# Design review: a nanobody against a Xanthomonadales DUF2917 domain-containing protein

The starting design was a 123-residue nanobody that sat mainly against two loops of a DUF2917 domain-containing protein from Xanthomonadales. Every structure and binding verdict here came from computation, not experiment.

Target sequence: MGLSDAPIASRAKGTISGWEPGTEFSLENGQVWKVLKGKLRLDSPRESPEIRVVPGIAGRWFLEVDPELPKARVYRID

Starting nanobody: QVQLQESGGGLVQAGGSLRLSCTASGRTDSINLVGWFRQAPGKDREFVAAILWSSDSSDNAGSVKGRFTISRDNAKNTVYLQMNSLKPEDTAVYYCAALSSFSAFSTDNLDYWGQGTQVTVSS

Folding the sequences together gives this model.
């Protein structure tokens, strides 16, 4: 039906400096997402950034800290 | 394997300034982020500011933006919090904290904590 079509938007808890496989993002909406693939070091740390988790093909999910930067492939663990 | 020691706290009048220092020792090459949290009486610890250990890039909590500046001196393994335009609401114990991973810099994830230094701002 399209219930999973919309991106999930929430602030991340804490200051984010990057990610790698195994990194966990705890969101203020109560969800916890874990990085499956992707590694990135941010040029600057970001306090409680607004992030988006977007659905992809085949039930995949991608986490976006910055729309101009690569996304991390993530899965929900809460 | 990392020890953090805060200094520079004290009593200051509203509108005044203080500079806090946090000196790291031990396996300091493993540190990713260093920063400050504060805890007012009866409140939870709250984020103040963080800086990358290896660069001058930093971010601050909105409540202190424009008044507090975090900086570092690699030669001394020291991070500073310059606190200007202090208000009574800034009264708290200030804790230095460090993180060696990409975990979020938050109270639940931190690897190392200092013992804290009291800042008291009188009206």
């Amino acid at each position: 039906m399209g219930l999973s079509d919309a991106p999930i938007a929430s602030r991340a808890k804490g200051t984010i400096s990057g990610w790698e496989p195994g990194t966990e993002f705890s969101l203020e909406n109560g969800q916890v997402w874990k990085v499956l693939k992707g590694k990135l070091r941010l040029d600057s740390p970001r306090e409680s950034p607004e992030i988006r988790v977007v659905p992809g093909i085949a039930g995949r999910w991608f986490l976006e800290v910055d729309p101009e930067l690569p996304k991390a492939r993530v899965y929900r663990i809460d | 394997q990392v020890q953090l020691q805060e200094s520079g706290g004290g009593l200051v009048q509203a509108g005044g300034s203080l500079r806090l220092s946090c000196t790291a020792s031990g396996r300091t090459d493993s540190i990713n982020l260093v920063g400050w949290f504060r805890q007012a009486p009866g409140k939870d610890r709250e984020f103040v500011a963080a800086i990358l250990w290896s660069s001058d890039s930093s971010d601050n909590a909105g409540s202190v933006k424009g008044r507090f500046t975090i900086s570092r001196d690699n030669a001394k393994n020291t991070v500073y919090l310059q606190m200007n335009s202090l208000k009574p609401e800034d009264t708290a114990v200030y804790y230095c904290a460090a993180l060696s991973s990409f975990s979020a810099f938050s109270t639940d994830n931190l690897d190392y904590w200092g013992q804290g230094t009291q800042v008291t701002v009188s009206s």

Numbering is sequential along each chain and follows no antibody scheme.

In CDR1, Asn32 hydrogen-bonded to target Ser17 and Arg41, while Leu33 lay against target Ser17 and Pro45. CDR2 residues Leu52, Ser57 and Asp59 lined the target's Asp43–Glu47 stretch, and framework Phe47 met target Thr15 and Glu47. In CDR3, Phe102 covered target Ser17–Glu20 and Arg41, Ala104 rested on target Gly14, and Phe105 paired backbones with target Thr15.

## 1. S54D/S106T

This candidate outperformed the starting design in silico and became the working design. In CDR2, Ser54 had lacked a steady partner, whereas Asp54 brought a complementary charge just within reach of target Arg41. In CDR3, Thr106 grazed target Lys13 and Gly14, where serine had reached only the latter. Binder Ala104 lost its packing on target Gly14. This comparison could not separate the two swaps.

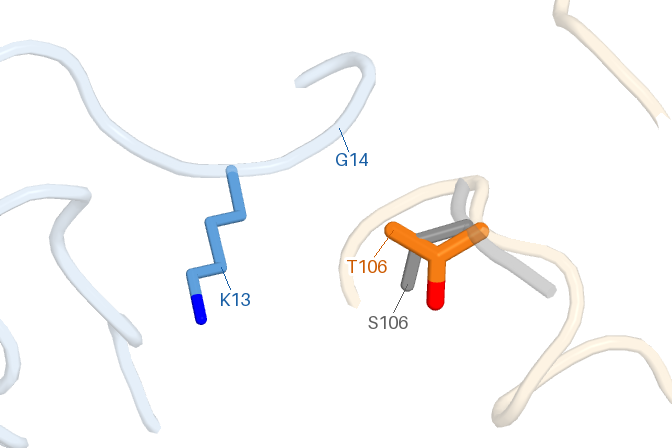
S106T near target Lys13 and Gly14, with the old side chain gray, the new one orange and target residues blue. The close-ups each come from a single predicted structure, whose polar contacts are dashed; the text follows the consensus of the predictions, so the two can differ.

## 2. S57R/L110I

These swaps were predicted to strengthen binding, and both were carried forward. Ser57 had hydrogen-bonded to the backbone of target Asp43 and leaned on target Ser44. The longer arginine lay along both and hydrogen-bonded to target Ser44. CDR3 position 110 made no steady contact with either side chain, although that did not exclude an indirect contribution.

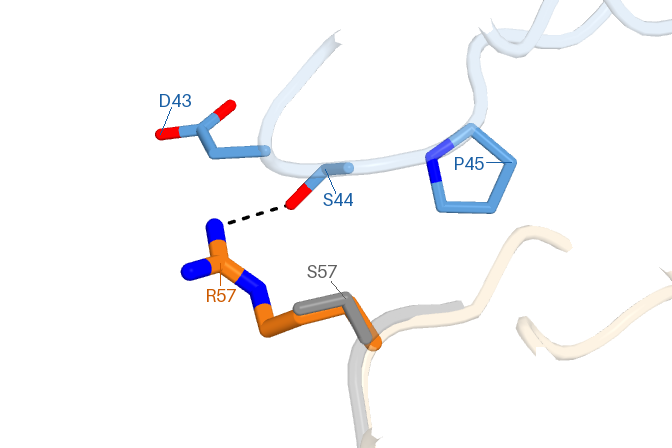
S57R beside target Asp43, Ser44 and Pro45.

## 3. R57N/F105P

The predicted effect was strongly negative, and the pair was dropped. The candidate could not be placed reliably on the target. Proline lacks an amide hydrogen and restricts the backbone, so it may have disrupted the pairing of Phe105 with target Thr15, but Arg57 was shortened at the same time.

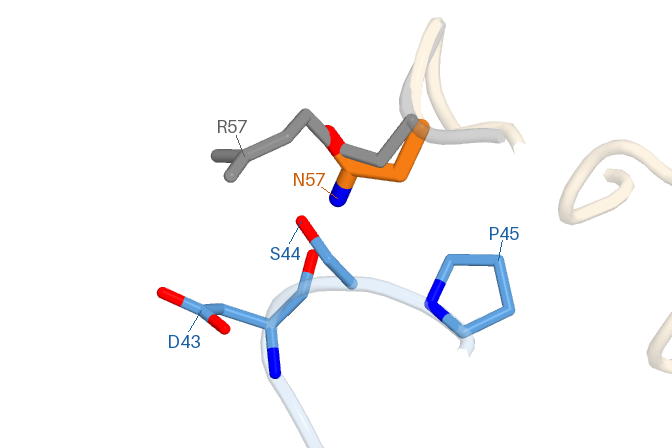
R57N laid onto the earlier design's pose, with target Asp43, Ser44 and Pro45.

## 4. R57W/F102P

This candidate badly underperformed the working design in silico, and its binding mode was uncertain. Proline removed the Phe102 ring that had spanned both target loops, while tryptophan replaced the flexible arginine beside target Asp43 and Ser44 with a rigid ring system. Either swap could have been responsible.

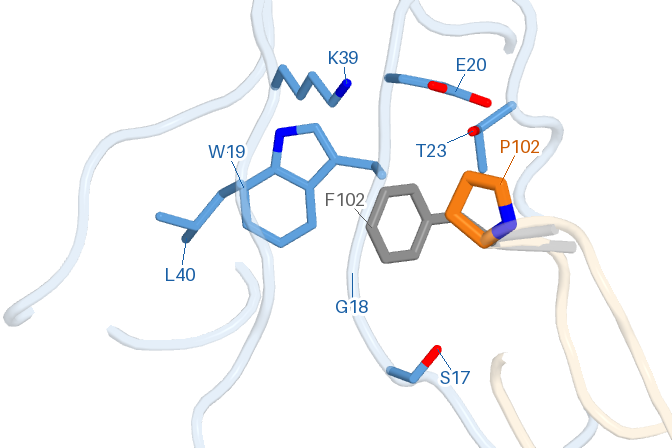
F102P laid onto the earlier design's pose, with target Ser17–Glu20, Thr23, Lys39 and Leu40.

## 5. L33T

This CDR1 swap was expected to reduce affinity sharply and was not kept. Leu33 had bridged target Ser17 and Pro45. Threonine, shorter and more polar, probably could not fill that space, though no dependable pose emerged to confirm it.

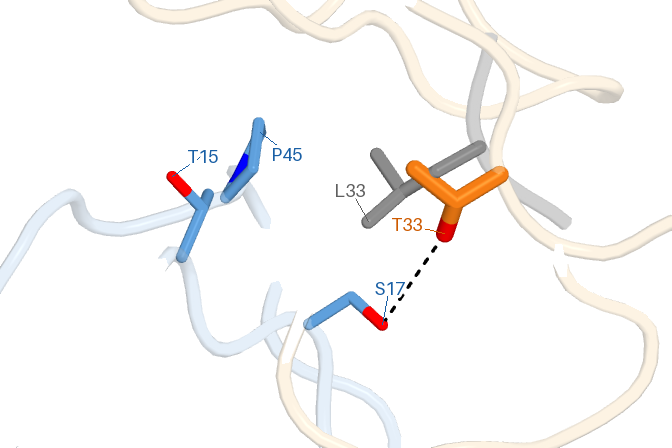
L33T with target Thr15, Ser17 and Pro45.

## 6. R57S

Restoring serine left predicted binding about the same, and the working design retained Arg57. Serine gave up the hydrogen bond to target Ser44 but regained the one to the backbone of target Asp43. This polar edge apparently accepted either arrangement, so arginine alone could not be credited with candidate 2's gain.

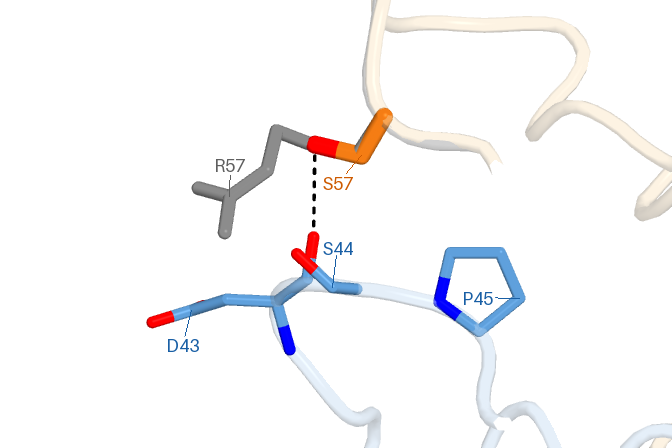
R57S next to target Asp43, Ser44 and Pro45.

## 7. A50W

The modelled interface deteriorated severely, so alanine stayed. Ala50 in CDR2 had only brushed target Thr15 and Pro45, and the tryptophan variant found no convincing placement. The light contact may have marked a tight space with no room for an indole ring.

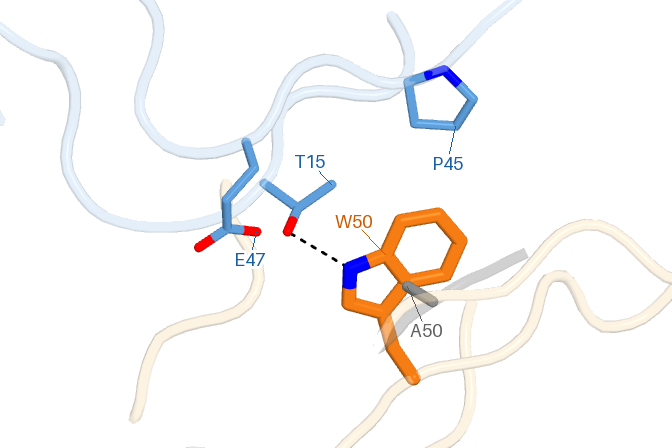
A50W with target Thr15, Pro45 and Glu47.

## 8. A104G

Removing this CDR3 methyl group was predicted to weaken binding greatly, and the swap was discarded. Glycine skimmed target Lys13–Ile16 just as alanine had. Elsewhere, binder Thr106 settled against target Lys13, but Leu33 lost its packing on target Pro45, as did Arg57 on target Asp43. Local contacts did not explain the drop; a more flexible loop may have shifted the whole fit.

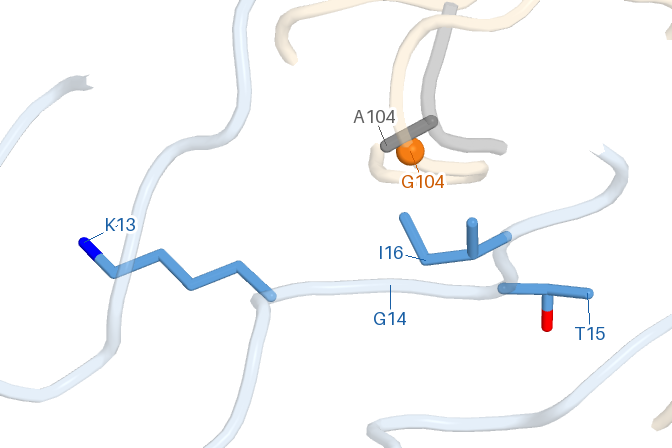
A104G alongside target Lys13, Gly14, Thr15 and Ile16.

## 9. L52P/F102L

Together these swaps had a large negative predicted effect, and neither was kept. Pro52 still met target Pro45, but Leu102 held only target Gly18–Glu20, losing phenylalanine's reach to target Ser17 and Arg41. Binder Arg57 also lost its packing, and Asp59 its hydrogen bond to the target Glu47 backbone. Proline may have distorted CDR2 while leucine covered too little surface.

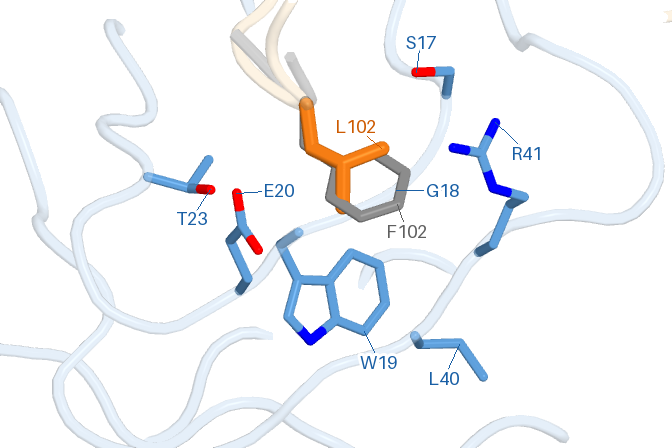
F102L with target Ser17–Glu20, Thr23, Leu40 and Arg41.

## 10. A50L

Leucine underperformed alanine by a wide margin in silico and was rejected. As with tryptophan, no trustworthy pose resulted. Since both aliphatic and aromatic bulk fared poorly, the space facing target Thr15 and Pro45 probably required a small side chain.

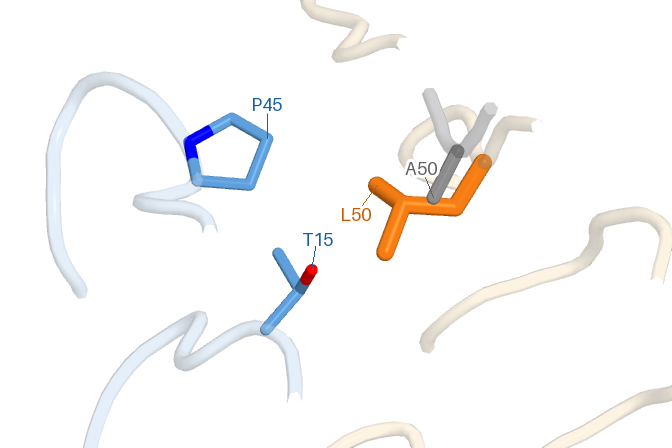
A50L near target Thr15 and Pro45.

## 11. D59R/A104N

Affinity was expected to fall steeply with this pair, which was set aside. Asp59 had hydrogen-bonded to the backbone of target Glu47, and Ala104 had lain lightly along target Lys13–Ile16. Arginine might seem a natural partner for a glutamate, but it cannot mimic aspartate as a hydrogen-bond acceptor, and asparagine may have crowded CDR3. Without a reliable pose, both explanations remained tentative.

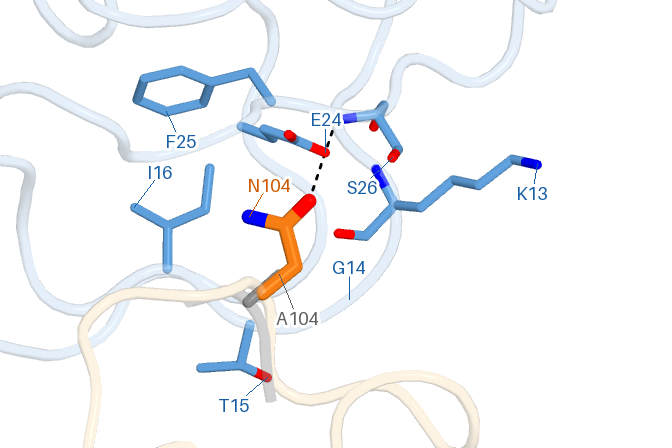
A104N with target Lys13–Ile16 and Glu24–Ser26.

## 12. R57S/T106S

This double reversion was predicted to weaken binding, so the working design stood. Ser57 again bonded to the target Asp43 backbone, while Ser106 grazed target Gly14 without reaching target Lys13. Because R57S alone had been neutral, the loss suggested that the methyl group of Thr106 helped, at least alongside Ser57.

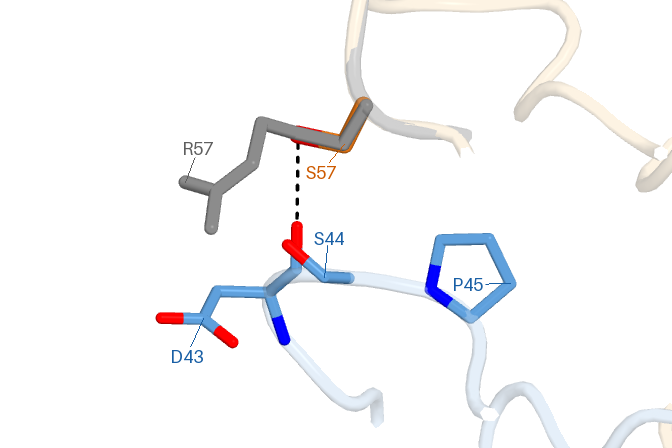
R57S with target Asp43, Ser44 and Pro45.

## 13. F102H/F105R

With both CDR3 phenylalanines replaced, the modelled interface deteriorated drastically, and the swaps were dropped. Phe102 had covered the patch around target Trp19, and Phe105 had rested on target Thr15. More polar side chains plausibly gave up that hydrophobic packing, but the new contacts could not be established.

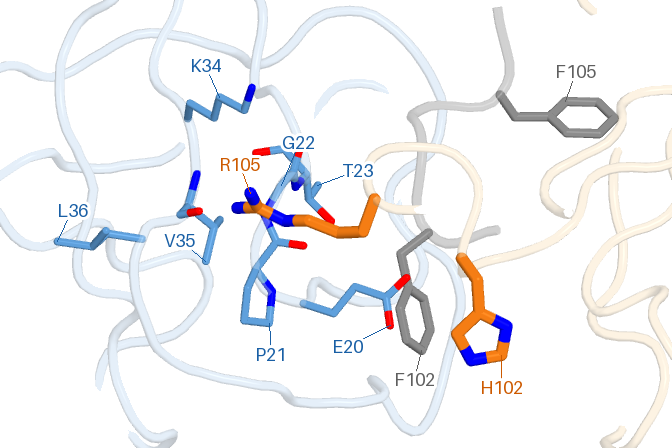
F102H/F105R laid onto the earlier design's pose, with target Glu20–Thr23 and Lys34–Leu36.

## 14. L52F

This CDR2 swap was expected to enhance affinity and joined the working design. Leucine had engaged only target Pro45. Phenylalanine kept that contact and added target Ser17, Arg41, Leu42 and Ser44. The gain belonged to this swap alone, probably because the broad ring filled space between the two target loops.

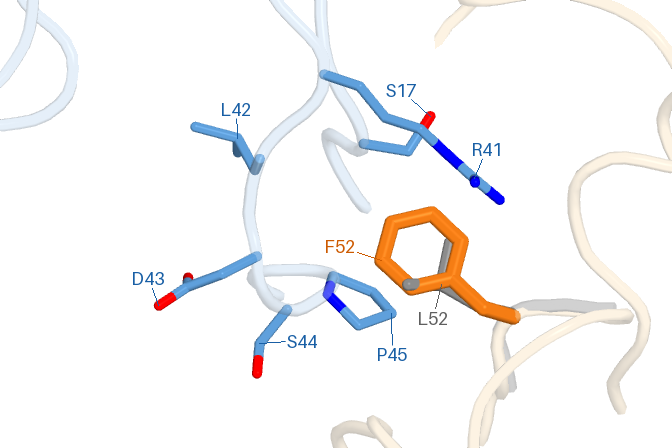
L52F with target Ser17 and Arg41–Pro45.

## 15. A104V/F105Q

Against the updated working design, this candidate underperformed heavily in silico and was not adopted. Val104 pressed on target Ile16 and Phe25, where alanine's contacts had been light. Gln105 preserved the backbone hydrogen bond with target Thr15 but lost the ring's packing, and binder Arg57 lost its hydrogen bond to target Ser44. The cost could have come from the missing ring, from valine displacing the loop, or from both.

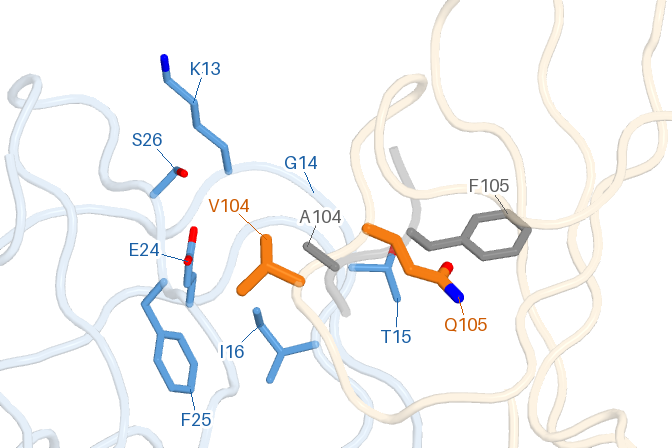
A104V/F105Q with target Lys13–Ile16 and Glu24–Ser26.

## 16. R57Y/D59I

Much weaker binding was predicted, and neither swap was retained. Tyr57 stayed against target Asp43 and Ser44 but lacked the salt bridge and hydrogen bond that arginine by then made with them. Asp59 had contacted target Arg46 and Glu47, bonding to the latter's backbone, whereas Ile59 met only target Pro45. Binder Asn32 also lost its bond to target Arg41, and Phe47 its packing on target Thr15. Nonpolar contact seemed a poor substitute along this polar edge.

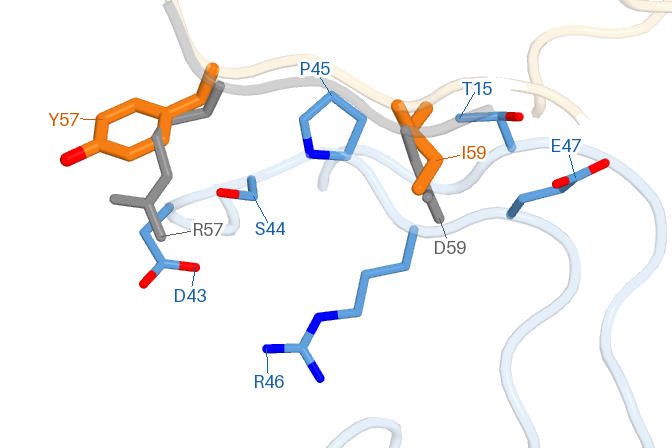
R57Y/D59I with target Thr15 and Asp43–Glu47.

## The resulting design

Candidate 14 was the best overall. It carried L52F/S54D/S57R/S106T/L110I and far outperformed the start in silico. Its confidently modelled interface included salt bridges from Asp54 to target Arg41 and from Arg57 to target Asp43.

Final nanobody: QVQLQESGGGLVQAGGSLRLSCTASGRTDSINLVGWFRQAPGKDREFVAAIFWDSDRSDNAGSVKGRFTISRDNAKNTVYLQMNSLKPEDTAVYYCAALSSFSAFTTDNIDYWGQGTQVTVSS

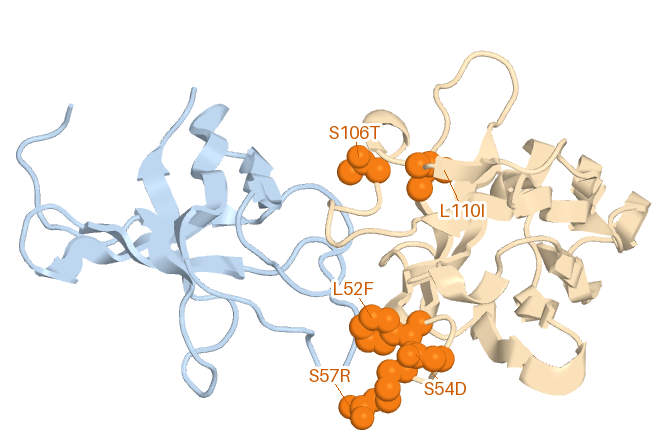
The whole final complex, with the target pale blue, the binder pale orange and side chains differing from the start as orange spheres.

## What this target wants from a binder

The predictions favored hydrophobic side chains across the two target loops: Leu33 and Phe52 against target Ser17 and Pro45, Phe102 over target Ser17–Glu20, and Phe105 on target Thr15. Support for the last two came from their contacts and from paired swaps only. Binder Asn32 and Phe47 also carried contacts but were never varied.

Around that core, the models favored polar partners: Asp54 near target Arg41, arginine or serine at binder position 57, and Asp59 at the target Glu47 backbone. Threonine appeared preferable to serine at binder position 106, while the role of Ile110 stayed unresolved.

Single swaps argued against bulk at binder position 50, threonine at 33 and glycine at 104, and alanine remained the best residue tried at both 50 and 104. Paired swaps cautioned, less specifically, against prolines in the contacting loops and against replacing Asp59 or either CDR3 phenylalanine.